An aspartate on one of the target's strands is the landmark of this site, held in the starting model by tyrosines and a lysine from the antibody. The target is an acetolactate synthase small subunit-like ACT domain-containing protein from unclassified Acidobacteriota, possibly just one domain of it. All structures and binding outcomes here are computed, not measured.

Target sequence: MHGIAIYFFNIPGAMMRVLNCFTRRGLIIQAVWCAPLGDRHRATVLVEAKAITVEQIVRELKSTVGVDSVQVLEKPQAEQLTQSHAEVTNGTNGSTVVKLSGPAEENRYLLEWLGAK

Starting antibody Fv: VH: QVQLQESGPGLVKPSQTLSLTCTVSAYSITSGYYWNWIRQHPGKGLEWIGYILADGVINYNPSLKSRVTISRDTSKNQFSLKLSSVTAADTAVYYCARLSTLTKNDSWGQGTTLTVSS VL: DIQMTQSPSSLSASVGDRVTITCRASQNIYKVLAWYQQKPGKVPKPLIYSASKLQSGVPSRFSGSGSGTDFTLTISSLQPEDVATYFCHQALKKPYTFGAGTKLELK

Modelled complex:
């Protein structure tokens, strides 16, 4: 199981080109997290693949139009991705509290993007 | 309002290492965007040196990569530039900036002049 | 690398004139382009983002247009305070690059 973080400009077709680097190899994308990060988007893709296949994907991603940088996550970070879930509870005064469990960085980027709106 | 301020020496001798620090206020450098160093030579245009992303990913201009190091101190909300083996050709005004080409959130420091002189 | 070619390199115009400055990218940069205004001894001031959108506090006489490779900055009626050097900047592909600038002067 590998996690791959991709920083890209969300120009026309960029997200589809990013995902196609995985799917054209017949890989099943296990999960995707994607949110704005300033004037970029950060996508984290979780896949099951051989290390050599991941290296090929990273090289292709780095040459993909719109992609700024690519990082393969360390194994502990990738394992955190497999345990993501949401818990919904009642807060005080009738509010709803949503607790996100899982990768802290991906959740932080999503929360910042929502707060910027 | 986000504010950026450069600090460092105004004068450095040839072959030494330039060290500059950018202090950012009113926005955490780990919350988003990318944090850049840019320089402007006397009578010339602007040259991008490199950046550090909010999550710590660093990229450099290939023309300077062998001599440049960008780092950060998140506890002080600062990011820094080191440029080794300086020569007179490195004399410039150095800016730190939160560049944001697709949003309104583009913001620059005031710049600091570095002179490389014997 | 993506080269950013500005023209003209310098230009003189009278108060009230319509001024047009162009920027050409050596390859498609979509709308990932910004314009900056720089006065002597000052830091570049952000003017336009995303090729055509005004930064906060920028007078409405400024406008930007274009996508792909050809971009234009327009001042609809030149004012004395618009005397500056103008730079375009692309951030699609590293290394990020700037145009050489267009120096605008009053006649």
């Amino acid at each position: 199981m590998h996690g791959i973080a991709i920083y890209f400009f969300n120009i026309p077709g960029a997200m589809m080109r990013v995902l196609n680097c995985f799917t054209r190899r017949g890989l099943i994308i296990q999960a995707v997290w994607c949110a704005p990060l300033g004037d970029r988007h950060r996508a984290t893709v979780l896949v099951e693949a051989k290390a050599i296949t991941v290296e090929q994907i990273v090289r292709e991603l780095k040459s993909t139009v719109g992609v700024d940088s690519v990082q393969v996550l360390e194994k502990p970070q990738a394992e955190q991705l497999t345990q993501s879930h949401a818990e919904v509870t009642n807060g005080t005064n009738g509010s709803t509290v949503v607790k996100l469990s899982g990768p802290a960085e991906e959740n932080r980027y999503l929360l910042e993007w929502l707060g910027a709106k | 309002q986000v504010q950026l301020q450069e600090s460092g020496p105004g004068l450095v001798k040839p072959s030494q290492t330039l060290s500059l620090t950018c202090t950012v206020s009113a926005y955490s450098i780990t919350s988003g965007y990318y944090w850049n160093w840019i320089r402007q030579h006397p009578g010339k245009g602007l040259e991008w040196i490199g950046y550090i992303l909010a999550d710590g990913v660093i990229n450099y201009n290939p023309s300077l990569k062998s001599r440049v190091t960008i780092s950060r101190d998140t506890s002080k909300n600062q990011f820094s530039l080191k440029l080794s083996s300086v020569t007179a050709a490195d004399t410039a005004v150095y800016y730190c900036a939160r560049l944001s080409t697709l949003t309104k959130n583009d913001s620059w420091g005031q710049g600091t002049t570095l002179t490389v002189s014997s | 690398d993506i080269q950013m070619t500005q023209s003209p390199s310098s230009l003189s115009a009278s108060v009230g004139d319509r001024v047009t400055i162009t920027c050409r990218a050596s390859q498609n940069i979509y709308k990932v382009l910004a314009w900056y205004q720089q006065k002597p001894g000052k830091v570049p001031k952000p003017l336009i983002y995303s090729a055509s959108k005004l930064q906060s506090g920028v007078p409405s006489r400024f406008s930007g247009s274009g996508s792909g490779t050809d971009f234009t900055l327009t001042i609809s009626s030149l004012q004395p305070e618009d005397v500056a050097t103008y730079f375009c900047h692309q951030a699609l592909k590293k290394p990020y690059t700037f145009g050489a600038g267009t120096k605008l002067e009053l006649k």

HC and LC mark the binder's heavy and light chains, each numbered sequentially rather than by an antibody scheme. The aspartate is target D68, and its partners are HC Y51, LC K94 and LC Y96.

Round 1 combines HC A54→M and LC L92→Y, which are predicted to make the binder worse at holding the target. HC A54 in CDR-H2 only grazes target L37 and Y109, as LC L92 in CDR-L3 does target F9, I11 and G66. The variant cannot be placed reliably. Added bulk may be the trouble, but neither substitution can be blamed alone.

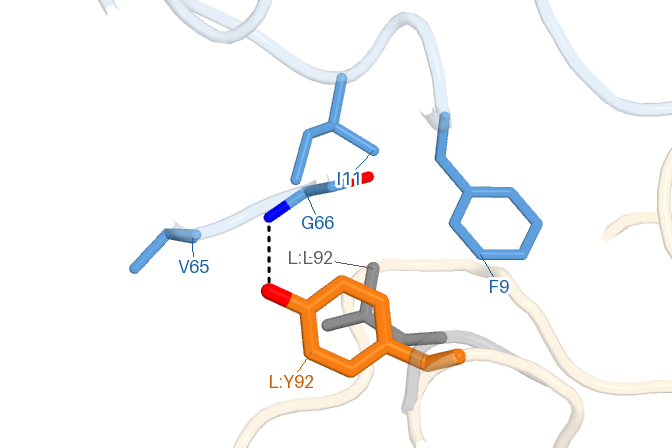
LC L92→Y, with the old side chain gray, the new one orange, and target F9, I11, V65 and G66 blue. Each close-up shows one of several predicted models, with close polar atoms joined by dashes; the discussion ignores those that don't recur across predictions.

In round 2, with HC Y33→R in place, the binder roughly matches the parent sequence, meaning the best design so far, in predicted binding. Either side chain at this CDR-H1 position rests against target G38, although HC D55 loses its packing with target Y7. The tyrosine stays.

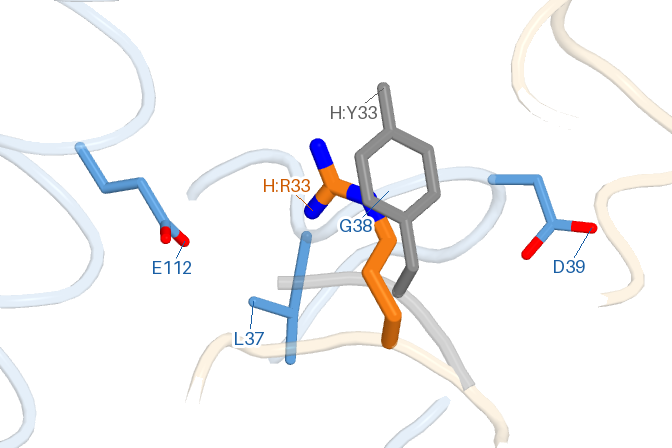
HC Y33→R beside target L37, G38, D39 and E112.

Carrying HC S31→T in round 3, the binder is expected to attach about as firmly as before. This CDR-H1 serine brushes target L37 and E112, while threonine sits more fully against E112. The extra contact brings no clear benefit, so serine is kept.

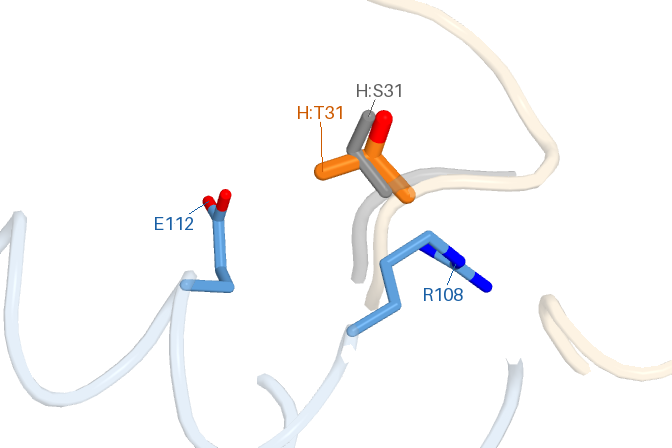
HC S31→T with target R108 and E112.

Round 4 assesses LC L92→T, and modelled binding is far weaker than for the parent sequence. Leucine's light contacts with target F9, I11 and G66 give way to an uncertain binding arrangement. Those contacts hardly explain so large a loss, though leucine may suit the edge of this nonpolar patch or help shape its own loop.

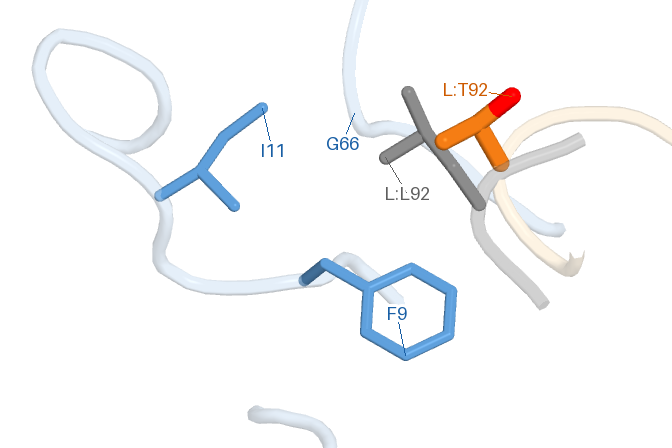
LC L92→T near target F9, I11 and G66.

With LC Y30→G installed in round 5, the prediction is an inferior binder. The CDR-L1 tyrosine lies across target I11, P12 and V65, whereas the glycine variant has no dependable placement. Removing the ring probably uncovers these nonpolar residues and may also loosen the loop.

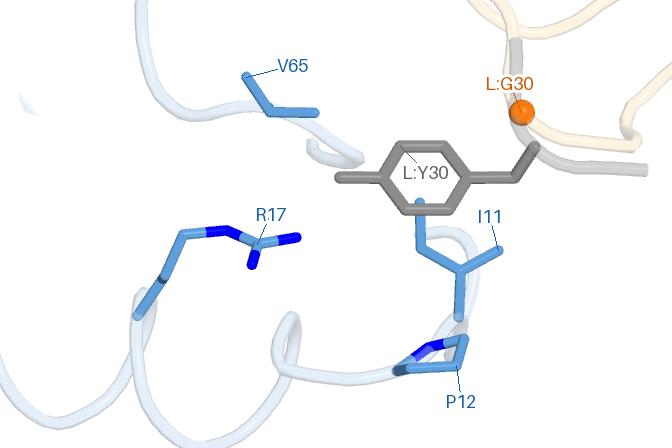
LC Y30→G with target I11, P12, R17 and V65.

According to the round 6 prediction, HC Y33→W leaves the hold on the target about the same. Tryptophan leans on target G38 as tyrosine and arginine do, suggesting that various large side chains can cover this bit of backbone. The starting design remains the parent sequence.

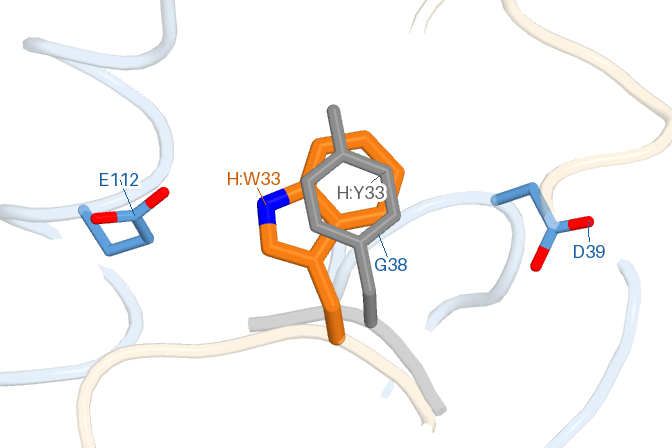
HC Y33→W beside target G38, D39 and E112.

Round 7 pairs LC L92→T with LC K94→H, and computed binding falls far below that of the parent sequence. The CDR-L3 lysine lies against target D68, forming a salt bridge and a hydrogen bond to its backbone. The variant yields no trustworthy complex. A shorter, mostly neutral histidine seems a poor substitute, but LC L92→T is very costly alone, so the histidine's share is unknown.

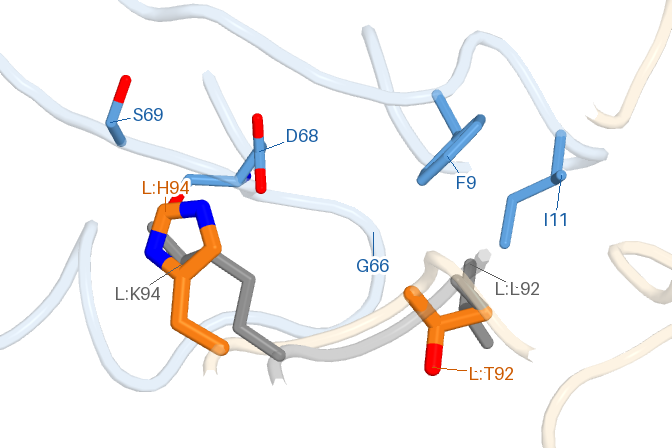
LC K94→H and LC L92→T with target F9, I11, G66, D68 and S69.

Carrying HC Y51→V and LC V32→P in round 8, the binder is expected to attach much less firmly. In the parent sequence, HC Y51 in CDR-H2 touches and hydrogen-bonds to target D68, and LC V32 in CDR-L1 meets target F9. The variant's contacts cannot be read with confidence. Valine lacks the tyrosine hydroxyl and proline may distort CDR-L1, so either could be responsible.

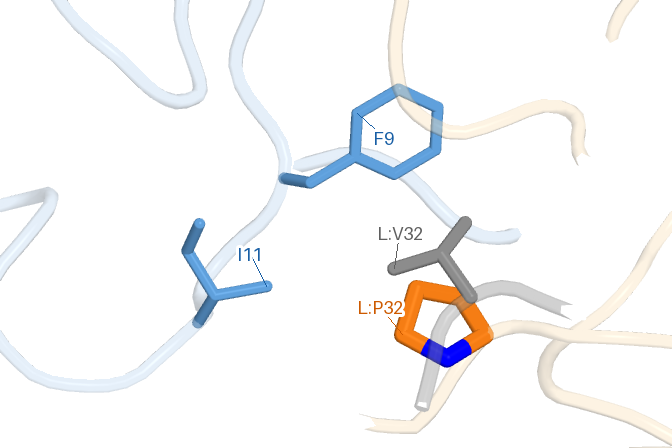
LC V32→P, laid onto the earlier design's pose, near target F9 and I11.

Round 9 assesses HC K104→P with HC N105→D, and the variant is predicted to bind more strongly than the parent sequence. Neither CDR-H3 position contacts the target consistently, before or after, so contacts do not explain the gain. A stiffer loop or the shift toward negative charge might contribute. Both substitutions are carried forward.

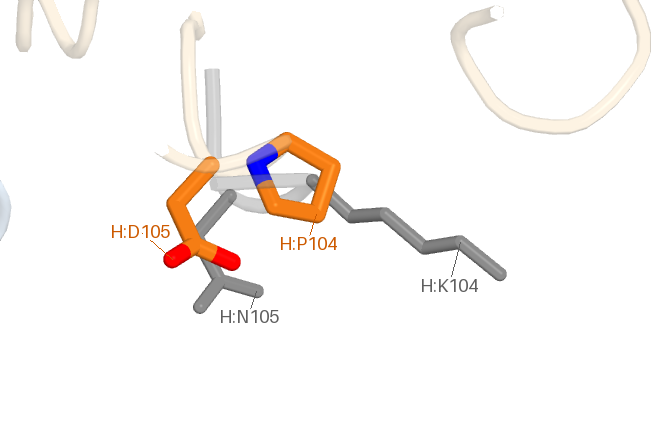
HC K104→P and HC N105→D, with no target residue close enough to draw.

With HC Y34→W installed in round 10, the model gives a superior binder. In the current parent sequence, this CDR-H1 tyrosine lies against target R40 and hydrogen-bonds to it and to target D68. Tryptophan keeps the R40 packing and the D68 bond while reaching target Y7 and L37, so its broader ring plausibly fills the space better. Backbone hydrogen bonds also appear from HC S31 to target R108 and from HC L102 to target D39, and HC Y51 settles against target D68. The tryptophan is kept.

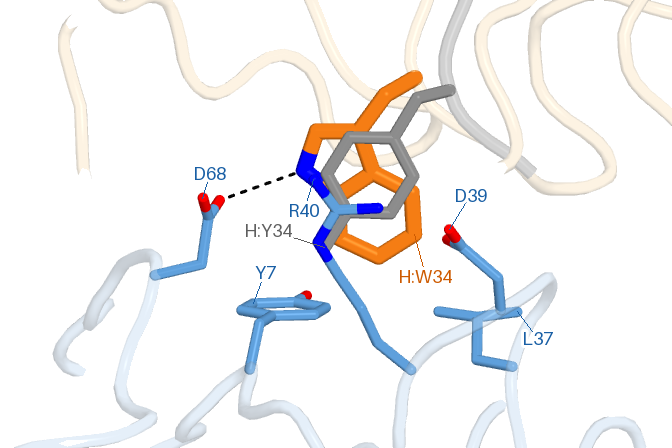
HC Y34→W among target Y7, L37, D39, R40 and D68.

Round 11 brings HC T103→E and LC Y30→R, which together weaken the predicted hold. Glutamate keeps threonine's contact with target D39, but sets one acid beside another. Arginine retains target I11, loses P12 and V65, and comes near the positive target R17. Repulsion at either site or lost nonpolar cover could be the cause, and both substitutions are dropped.

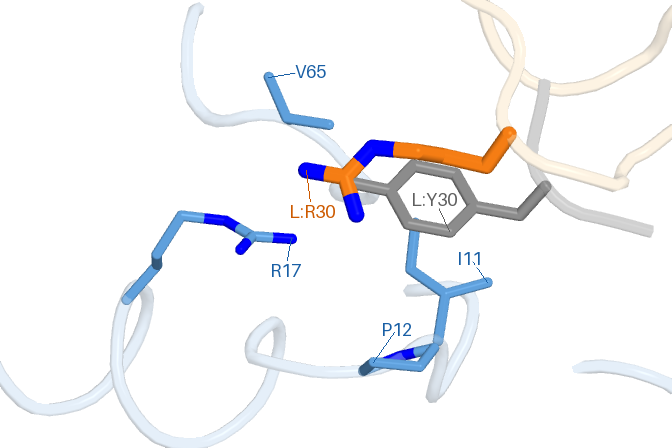
LC Y30→R with target I11, P12, R17 and V65.

In round 12, with HC L53→N in place, the binder outperforms the parent sequence in predicted binding. The CDR-H2 leucine presses against target Y7, which asparagine only skims. HC V57 regains the contact with target Y7 that it had at the start, while HC W34 loses its hydrogen bond to target D68. The smaller polar residue may let the loop settle, though the contacts give no clear explanation. Asparagine joins the parent sequence.

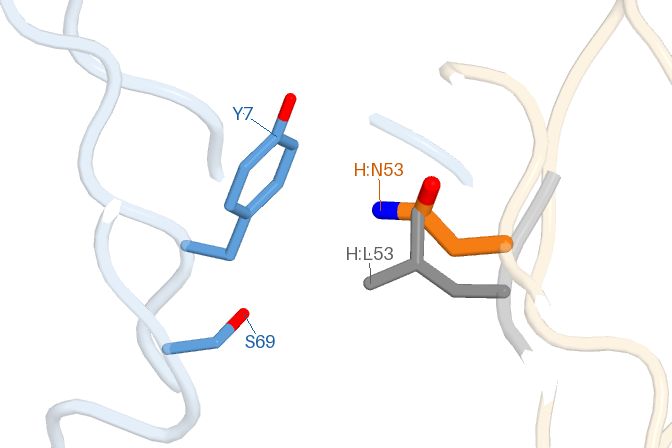
HC L53→N near target Y7 and S69.

Carrying LC V32→Y in round 13, the binder is predicted to attach far less firmly. Tyrosine keeps valine's contact with target F9 and adds I11, and LC L92 now sits against F9 too. However, LC Y30 loses target V65, and HC L102 loses its backbone hydrogen bond to target D39. The large ring seems to disturb the surrounding fit, so valine stays.

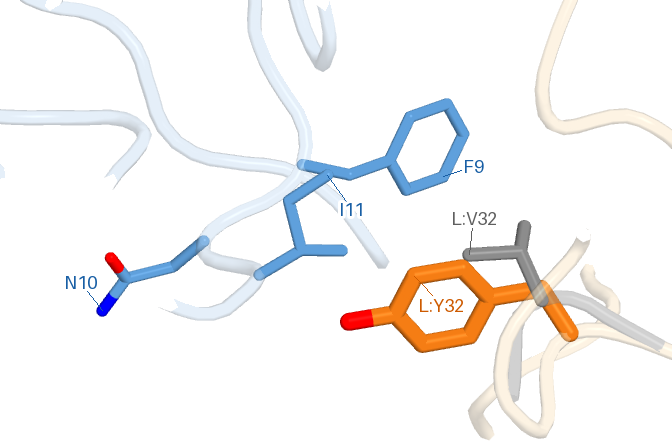
LC V32→Y beside target F9, N10 and I11.

Round 14 assesses HC S100→Y, and computed binding is much weaker than for the parent sequence. The CDR-H3 serine tucks against target D39, while tyrosine extends to G38 as well. HC D55 trades its packing with target Y7 for a hydrogen bond to target Y109. Bulk against this target loop may shift the heavy chain, and serine is retained.

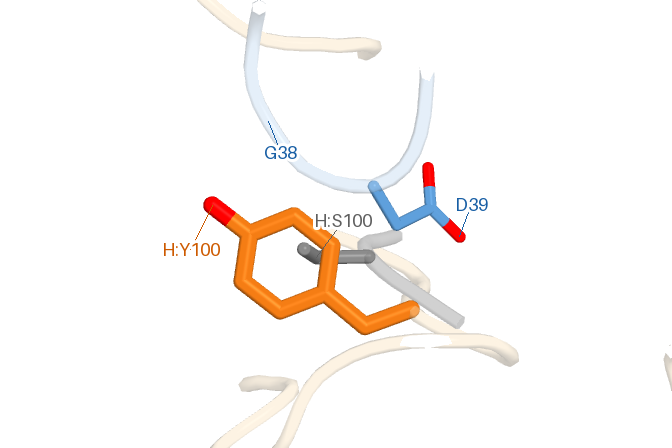
HC S100→Y with target G38 and D39.

With HC D55→G installed in round 15, the result is a predicted inferior binder. The CDR-H2 aspartate touches and hydrogen-bonds to target Y7 and forms a salt bridge with target R42. Glycine makes only glancing contact with target Y7 and Q71. The HC W34 hydrogen bond and LC K94 salt bridge to target D68 both return, but apparently cannot compensate.

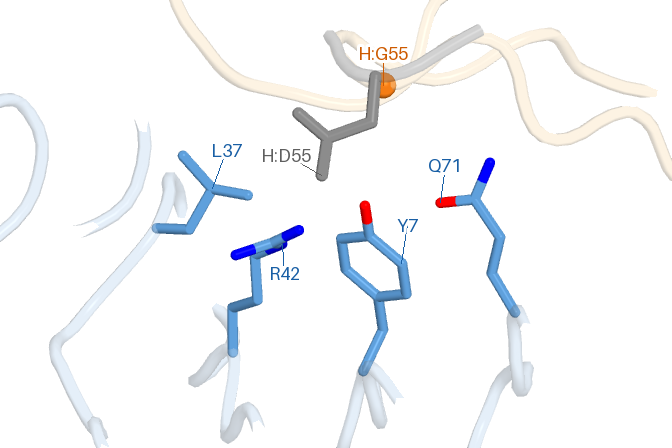
HC D55→G near target Y7, L37, R42 and Q71.

The best design overall is the one from round 12, carrying HC Y34→W, L53→N, K104→P and N105→D with an unchanged light chain. Its interface is modelled with confidence, and its predicted binding is far better than at the start.

Final sequence: VH: QVQLQESGPGLVKPSQTLSLTCTVSAYSITSGYWWNWIRQHPGKGLEWIGYINADGVINYNPSLKSRVTISRDTSKNQFSLKLSSVTAADTAVYYCARLSTLTPDDSWGQGTTLTVSS VL: DIQMTQSPSSLSASVGDRVTITCRASQNIYKVLAWYQQKPGKVPKPLIYSASKLQSGVPSRFSGSGSGTDFTLTISSLQPEDVATYFCHQALKKPYTFGAGTKLELK

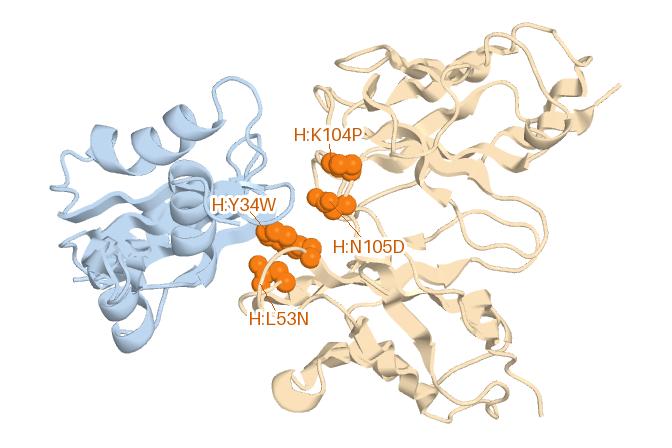
The whole final complex, with the target pale blue, the binder pale orange and side chains that differ from the start as orange spheres.

On the target's strands, the predictions favor a broad aromatic at HC 34 to span target Y7, L37 and R40, and an aspartate at HC 55 for target Y7 and R42. Nearby, they prefer asparagine to leucine at HC 53, with HC V57 covering target Y7 and Q71. Target D68 takes hydrogen bonds from HC Y51, LC K94 and LC Y96, though none of these is tested alone.

Along the target's loops, they favor a small residue at HC 100, where HC T101 and L102 make backbone hydrogen bonds to target D39, together with the HC P104 and D105 pair. The nonpolar patch of target F9, I11, P12 and V65 is best served by tyrosine at LC 30, a compact valine at LC 32 and leucine at LC 92. HC 31 and HC 33 tolerate the substitutions tried. The predictions argue against bulky rings at LC 32 or HC 100, threonine at LC 92, glycine at LC 30 or HC 55 and, less certainly, like charges beside target D39 or R17.